# Minibinder variants against an Actinomycetes DUF3097 domain-containing protein

The target was a DUF3097 domain-containing protein from Actinomycetes.

Target sequence: MQNAPARVARASRIWVEGTHDAELVEKVWGHDLRVEGIVVEPLHGVDDLAAAIRSFSPTPGRRLGILVDHLIEGTKEQRIVAEALAVPGAAGNVKIVGHPFIDIWQAVKPAKLGLKTWPAVPHGEDWKKGTLRRLGQPHATQEDVANAWKRILSRVDSYTDLDPALLGPVESLIDFLTEPGS

Starting binder sequence: SRTKELDRRRRKYIYAYDFLKDEGFGEEFIKLLEKYTGVEVDVEEIDNNVLSEEIAEHDPDEFAKIVVEELKKNPKYKELLEKYLEFLKLFEAN

All structures and binding changes described here were predicted by computation, and none was measured.

## R8Y/D18N

Predicted binding was much weaker with R8Y/D18N. In the starting design, both positions formed salt bridges from binder helix 1: R8 with target E171 and D175, and D18 with target K109. D18 also rested against target T160. The variant could not be placed reliably on the target. Removing charges that complemented the target surface was a plausible cause, although the effects of the two mutations could not be separated. The starting design remained the parent sequence.

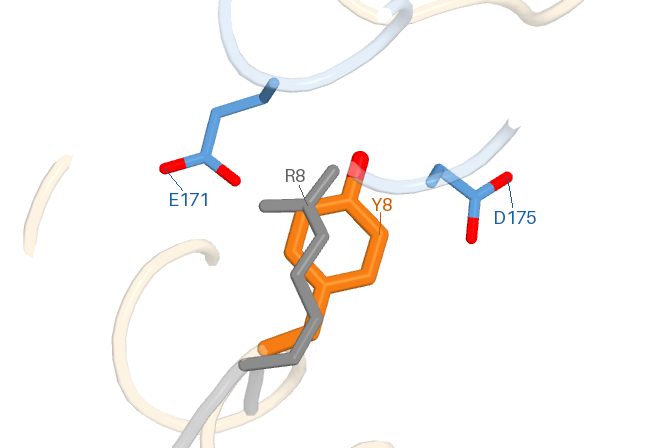
R8Y is shown near target E171 and D175, with the old side chain in gray, the new one in orange and target residues in blue. In every panel, a dashed line is a polar contact in that particular model; the text goes by what most predictions agree on, which may be fewer bonds.

## A93P

A93P left predicted binding essentially unchanged. A93, in the binder's C-terminal loop, only grazed target K95 and S172, and the proline made no persistent contact. Proline restricts the backbone, but this apparently mattered little in a tail at the edge of the interface. The parent sequence was kept.

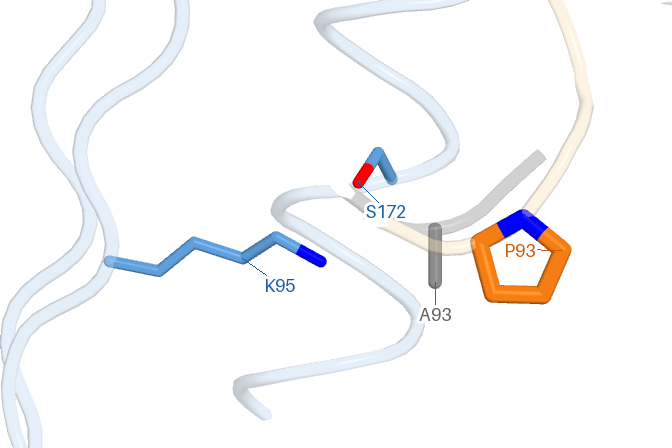
A93P is shown with target K95 and S172.

## K4T/A93P

The K4T/A93P variant was a better predicted binder. K4, in binder helix 1, had formed a salt bridge with target E36 and a hydrogen bond to the backbone of target V35, lying against both residues. The shorter threonine stayed in contact with E36 and hydrogen-bonded to it, while binder P93 only brushed target K95. Elsewhere, binder R8 lost its contacts with target E171, and binder D22 lost its salt bridge to target K109.

Because A93P alone had made little difference, K4T was probably responsible. A compact polar side chain may suit this spot better than a long, flexible lysine, though the contacts did not clearly explain the gain. Both mutations entered the parent sequence.

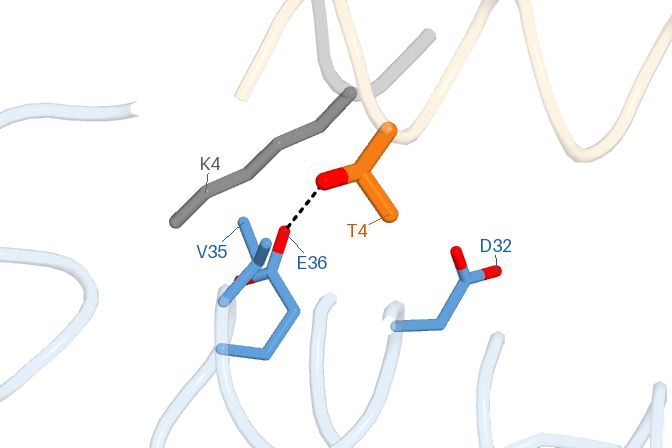
K4T is shown with target D32, V35 and E36.

## T3N/D7P

T3N/D7P was expected to reduce affinity. In binder helix 1, T3 had made no lasting contact, whereas N3 formed a backbone hydrogen bond with target S158. D7 had sat near the like charge of target D32, and P7 had no stable partner. The binder also shifted on the target: its T4 left target E36 for V28, its E5 met target H31, and its R8 regained the salt bridge to target E171.

Proline lacks the amide hydrogen that a helix uses for hydrogen bonding, so distortion of helix 1 may have outweighed any relief from charge repulsion. A contribution from T3N could not be excluded, and neither mutation was kept.

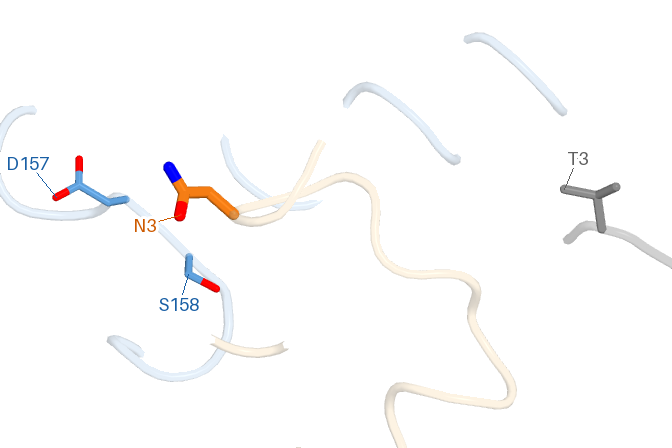
T3N is shown with target D157 and S158, with the parent binder superimposed on the variant's pose.

## L90K

Predicted binding was reduced by L90K. L90, in binder helix 6, lay against target P164 and A165, and lysine touched the same residues. The difference therefore probably lay in the chemistry of the contact. Proline and alanine present a nonpolar surface that suits leucine but offers no compensation for drawing a charged group away from water. The parent sequence retained L90.

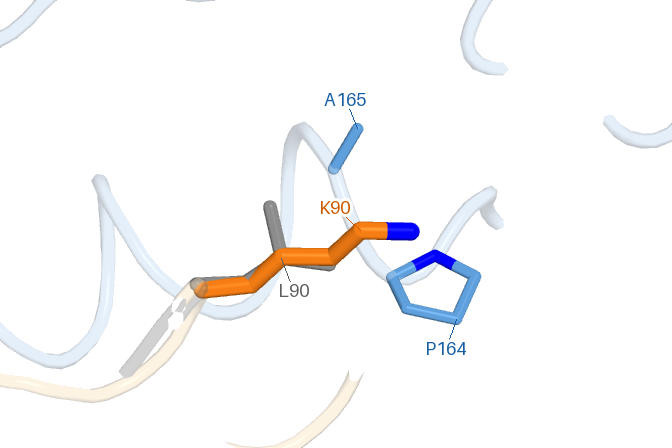
L90K is shown with target P164 and A165.

## F91A

F91A gave a much poorer predicted binder. The F91 ring in binder helix 6 had covered target L167 and G168, while alanine made only glancing contact with target G168 and P169. Binder D18 also lost contact with target T160, and binder N49 lost its hydrogen bond to target S158. New contacts from binder R8 to target D32, E171 and I174 did not compensate.

Glycine leaves an open patch on a helix surface where an aromatic ring can lie, and a methyl group was probably too small to cover it. The parent sequence kept F91.

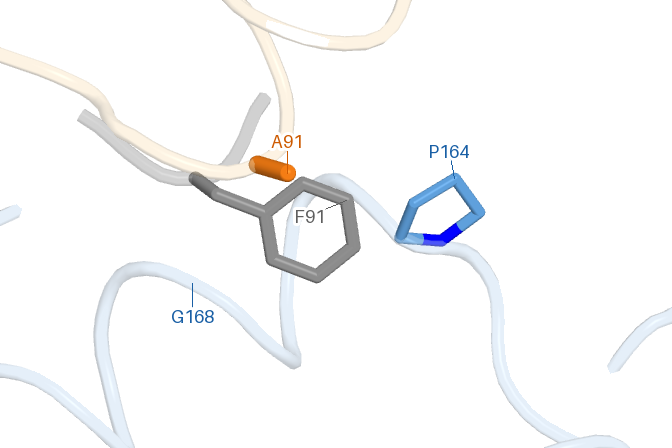
F91A is shown with target P164 and G168, with the parent binder superimposed on the variant's pose.

## F91N/P93D

F91N/P93D was expected to reduce affinity sharply. Binder F91 had rested on target L167 and G168, and binder P93 had lightly touched target K95, but the variant yielded no dependable bound arrangement. Asparagine is smaller and much more polar than phenylalanine, so loss of the ring was the likely cause, in line with F91A. The effect of the added charge at binder position 93 was not isolated. Both mutations were dropped.

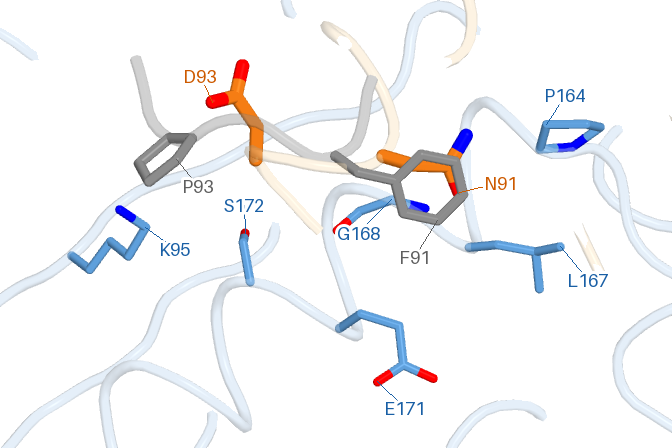
F91N/P93D is shown with target K95, P164, L167, G168, E171 and S172, with the variant superimposed on the parent's pose.

## R11H/D18E

With R11H/D18E, predicted binding was far weaker. R11, in binder helix 1, had formed salt bridges with target D32 and E171 while leaning on target Y159. Histidine still touched Y159 and hydrogen-bonded to E171, but the salt bridges were gone. Binder E18 preserved the salt bridge to target K109 without D18's contact with target T160. Binder Y15 also lost its contacts with target E171, and binder N49 its hydrogen bond to target S158, although binder R8 engaged target D32 and E171.

Histidine is shorter than arginine and mostly uncharged, which would make it a poor link between acidic residues, but D18E may also have contributed. The parent sequence stayed as it was.

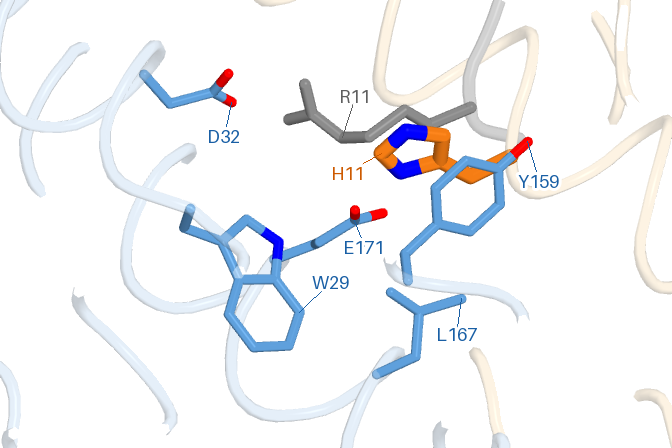
R11H is shown with target W29, D32, Y159, L167 and E171.

## D22E

Predicted binding was about the same with D22E. In the parent sequence, D22 of helix 1 only skimmed target K109. Glutamate made no consistent contact, while binder F91 gained one with target E171. Exchanging one acid for another at a marginal contact apparently cost little, and the mutation was not carried forward.

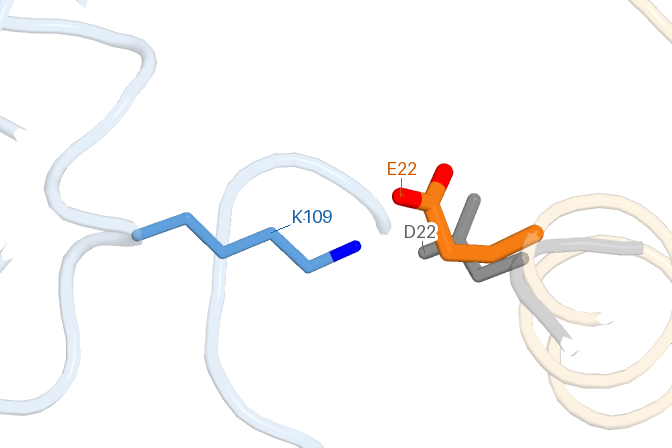
D22E is shown with target K109.

## S1K/R11Y

The S1K/R11Y variant was a far poorer predicted binder. S1, at the binder's N-terminus, had made a backbone hydrogen bond with target E36, and binder R11 had paired with target D32 and E171. The variant's placement was too uncertain for contacts to be assigned. Tyrosine is bulky and neutral and cannot replace those salt bridges. This result and R11H/D18E both suggested a need for arginine, though neither tested it alone. Neither mutation was retained.

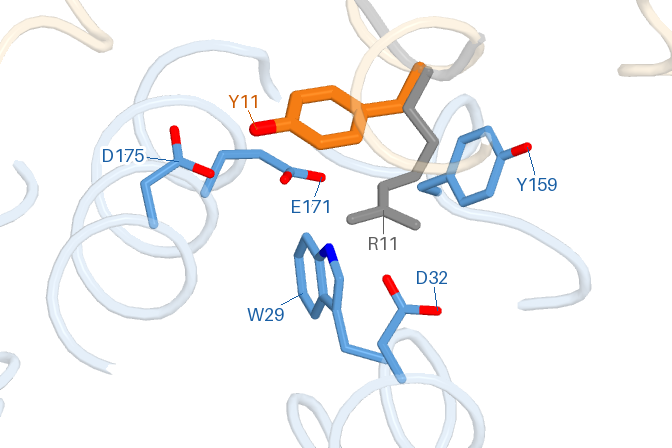
R11Y is shown with target W29, D32, Y159, E171 and D175, with the variant superimposed on the parent's pose.

## D18E/A56F

D18E/A56F greatly reduced predicted binding. This time binder E18 kept the contact with target T160 but lost the salt bridge to target K109. Position 56, in binder helix 4, had no regular target contact as either alanine or phenylalanine. Contacts were gained between binder F91 and target E171, and between binder P93 and target V97 and S172.

In both variants containing it, E18 reproduced only part of what aspartate did, suggesting that its extra length fitted poorly. A large ring at position 56 might also have disturbed the binder's own fold. The parent sequence was unchanged.

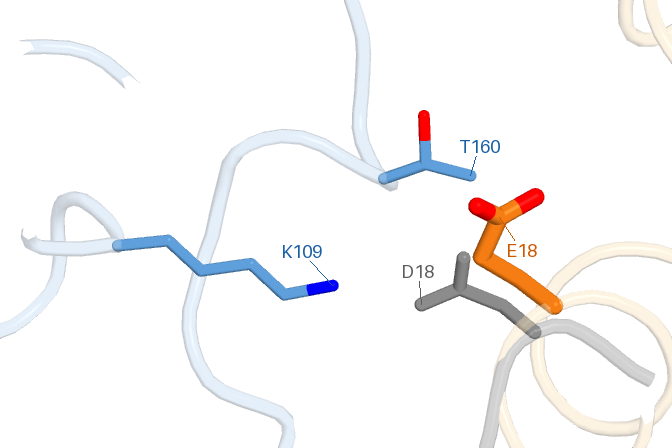
D18E is shown with target K109 and T160.

## N49Y/L90I

A large drop in affinity was predicted for N49Y/L90I. N49, in a binder loop, had hydrogen-bonded to target S158 and T160 and touched Y159, whereas tyrosine merely lay against T160. In binder helix 6, isoleucine kept L90's contact with target P164 but not with A165. Binder D18 also lost its hold on target K109 and T160, while binder R8 gained contacts with target D32, E171 and I174.

The bulky tyrosine may have crowded the polar contacts around target T160, and the β-branched isoleucine may have fitted less well than leucine. Their shares of the loss were unknown, and both were discarded.

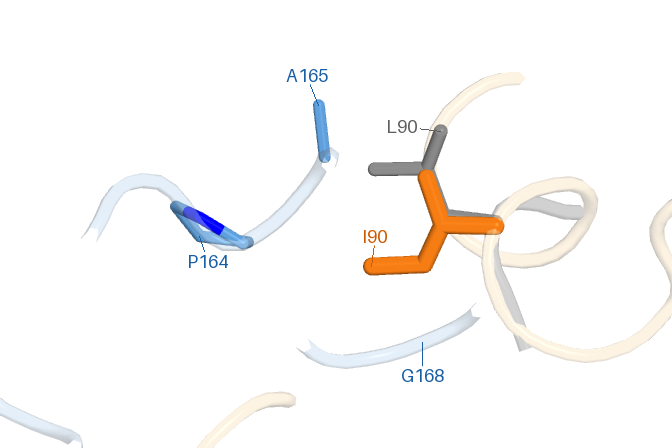
L90I is shown with target P164, A165 and G168.

## D7L

D7L was expected to enhance affinity. Aspartate at this helix 1 position had placed a negative charge near target D32, while leucine made a nonpolar contact with target V35. Further along the helix, binder R11 settled against target D32, binder I14 met target Y159, and binder Y15 hydrogen-bonded to target W29. Binder R8 lost its salt bridge to target D175.

Leucine probably helped by removing repulsion, adding hydrophobic contact and supporting the helix. Proline in T3N/D7P had removed the same charge without those other advantages. D7L joined the parent sequence.

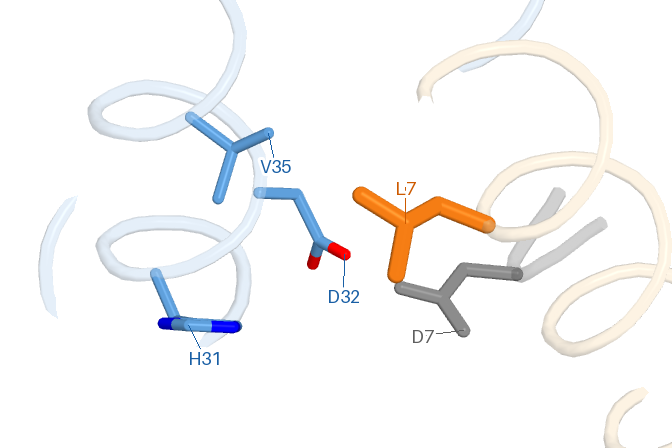
D7L is shown with target H31, D32 and V35.

## T3E/R9N

Predicted binding was stronger with T3E/R9N. In binder helix 1, T3 had scarcely reached target V35, and the longer glutamate lay against it. Neither R9 nor N9 made a sustained target contact. Binder R8 recovered its salt bridge to target D175, and binder R11 traded close packing against target E171 for I174 while keeping its salt bridges.

The methylene groups of glutamate may have supplied useful contact with the valine, and a negative charge is generally favorable near the start of a helix. An indirect effect of R9N was also possible. Both mutations were carried into the parent sequence.

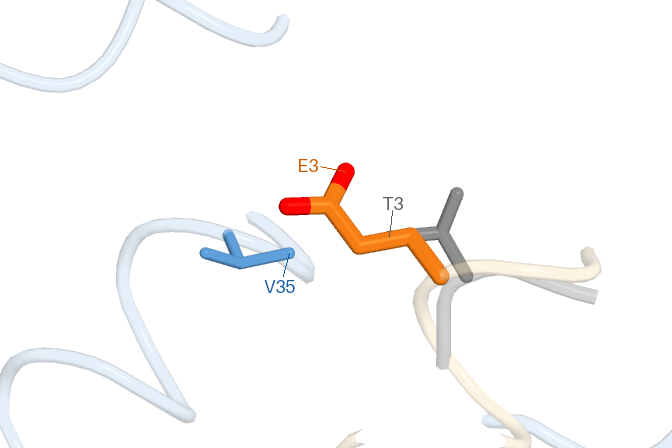
T3E is shown with target V35.

## T4E/N49V

T4E/N49V had no appreciable effect on predicted binding. Binder T4 had hydrogen-bonded to target E36 and touched T178, whereas glutamate stayed against E36 and brought a like charge close to it. In the binder loop, valine replaced N49's hydrogen bonds to target S158 and T160 with packing against S158 and Y159. Binder L7 gained contact with target H31, and binder I14 lost contact with target Y159.

New packing may have offset the poorer polar interactions, or both positions may simply have been tolerant. The parent sequence was retained.

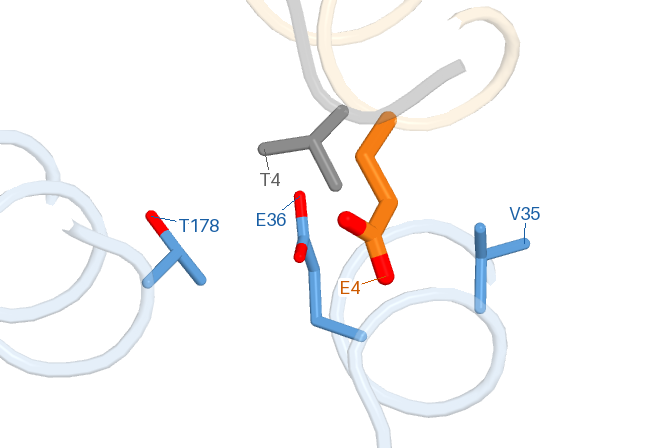
T4E is shown with target V35, E36 and T178.

## Final design: T3E/K4T/D7L/R9N/A93P

The highest-ranked design carried T3E/K4T/D7L/R9N/A93P. It was a far better predicted binder than the starting design, and its interface was modelled with confidence.

Final binder sequence: SRETELLRNRRKYIYAYDFLKDEGFGEEFIKLLEKYTGVEVDVEEIDNNVLSEEIAEHDPDEFAKIVVEELKKNPKYKELLEKYLEFLKLFEPN

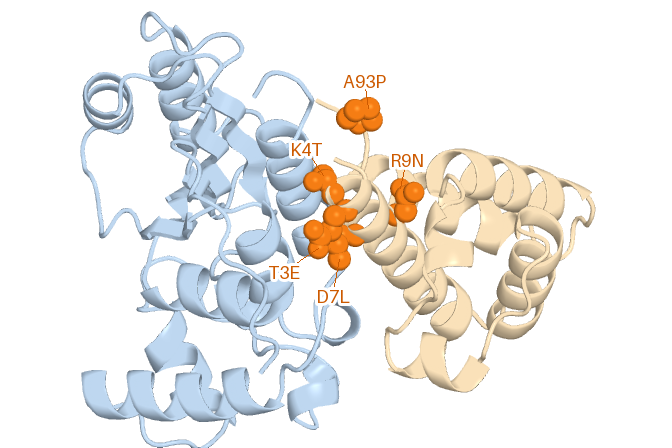
The whole final complex is shown with the target in pale blue, the binder in pale orange and the side chains that differ from the start as orange spheres.

## What the predictions favored

The predictions favored a binder whose helix 1 matched the target's charges: R11 between target D32 and E171, R8 beside target D175, and the short acid D18 at target K109 and T160. Every variant altering these binder positions had much weaker predicted binding, although each carried two mutations. Binder Y15, which was never varied, hydrogen-bonded to target W29 and E171 and lay against Y159 and L167.

Nonpolar patches were best met by nonpolar side chains, and single mutations gave the clearest evidence here. The preferred binder residues were aromatic F91 over target L167 and G168, L90 against target P164 and A165, and L7 against target V35. Binder F87 also touched target P164 but was not tested.

The edges allowed more freedom. Threonine appeared preferable to lysine at binder position 4, E3 was favored together with N9, and positions 22 and 93 tolerated D22E and A93P. Binder position 49 accommodated asparagine or, alongside T4E, the similarly compact valine.

On the binder, the predictions argued against an acid at position 7, lysine at position 90 and a small side chain at position 91. With less certainty, they also argued against proline within helix 1, a bulky ring at position 49, and replacing R8, R11 or D18, even with glutamate in the case of D18.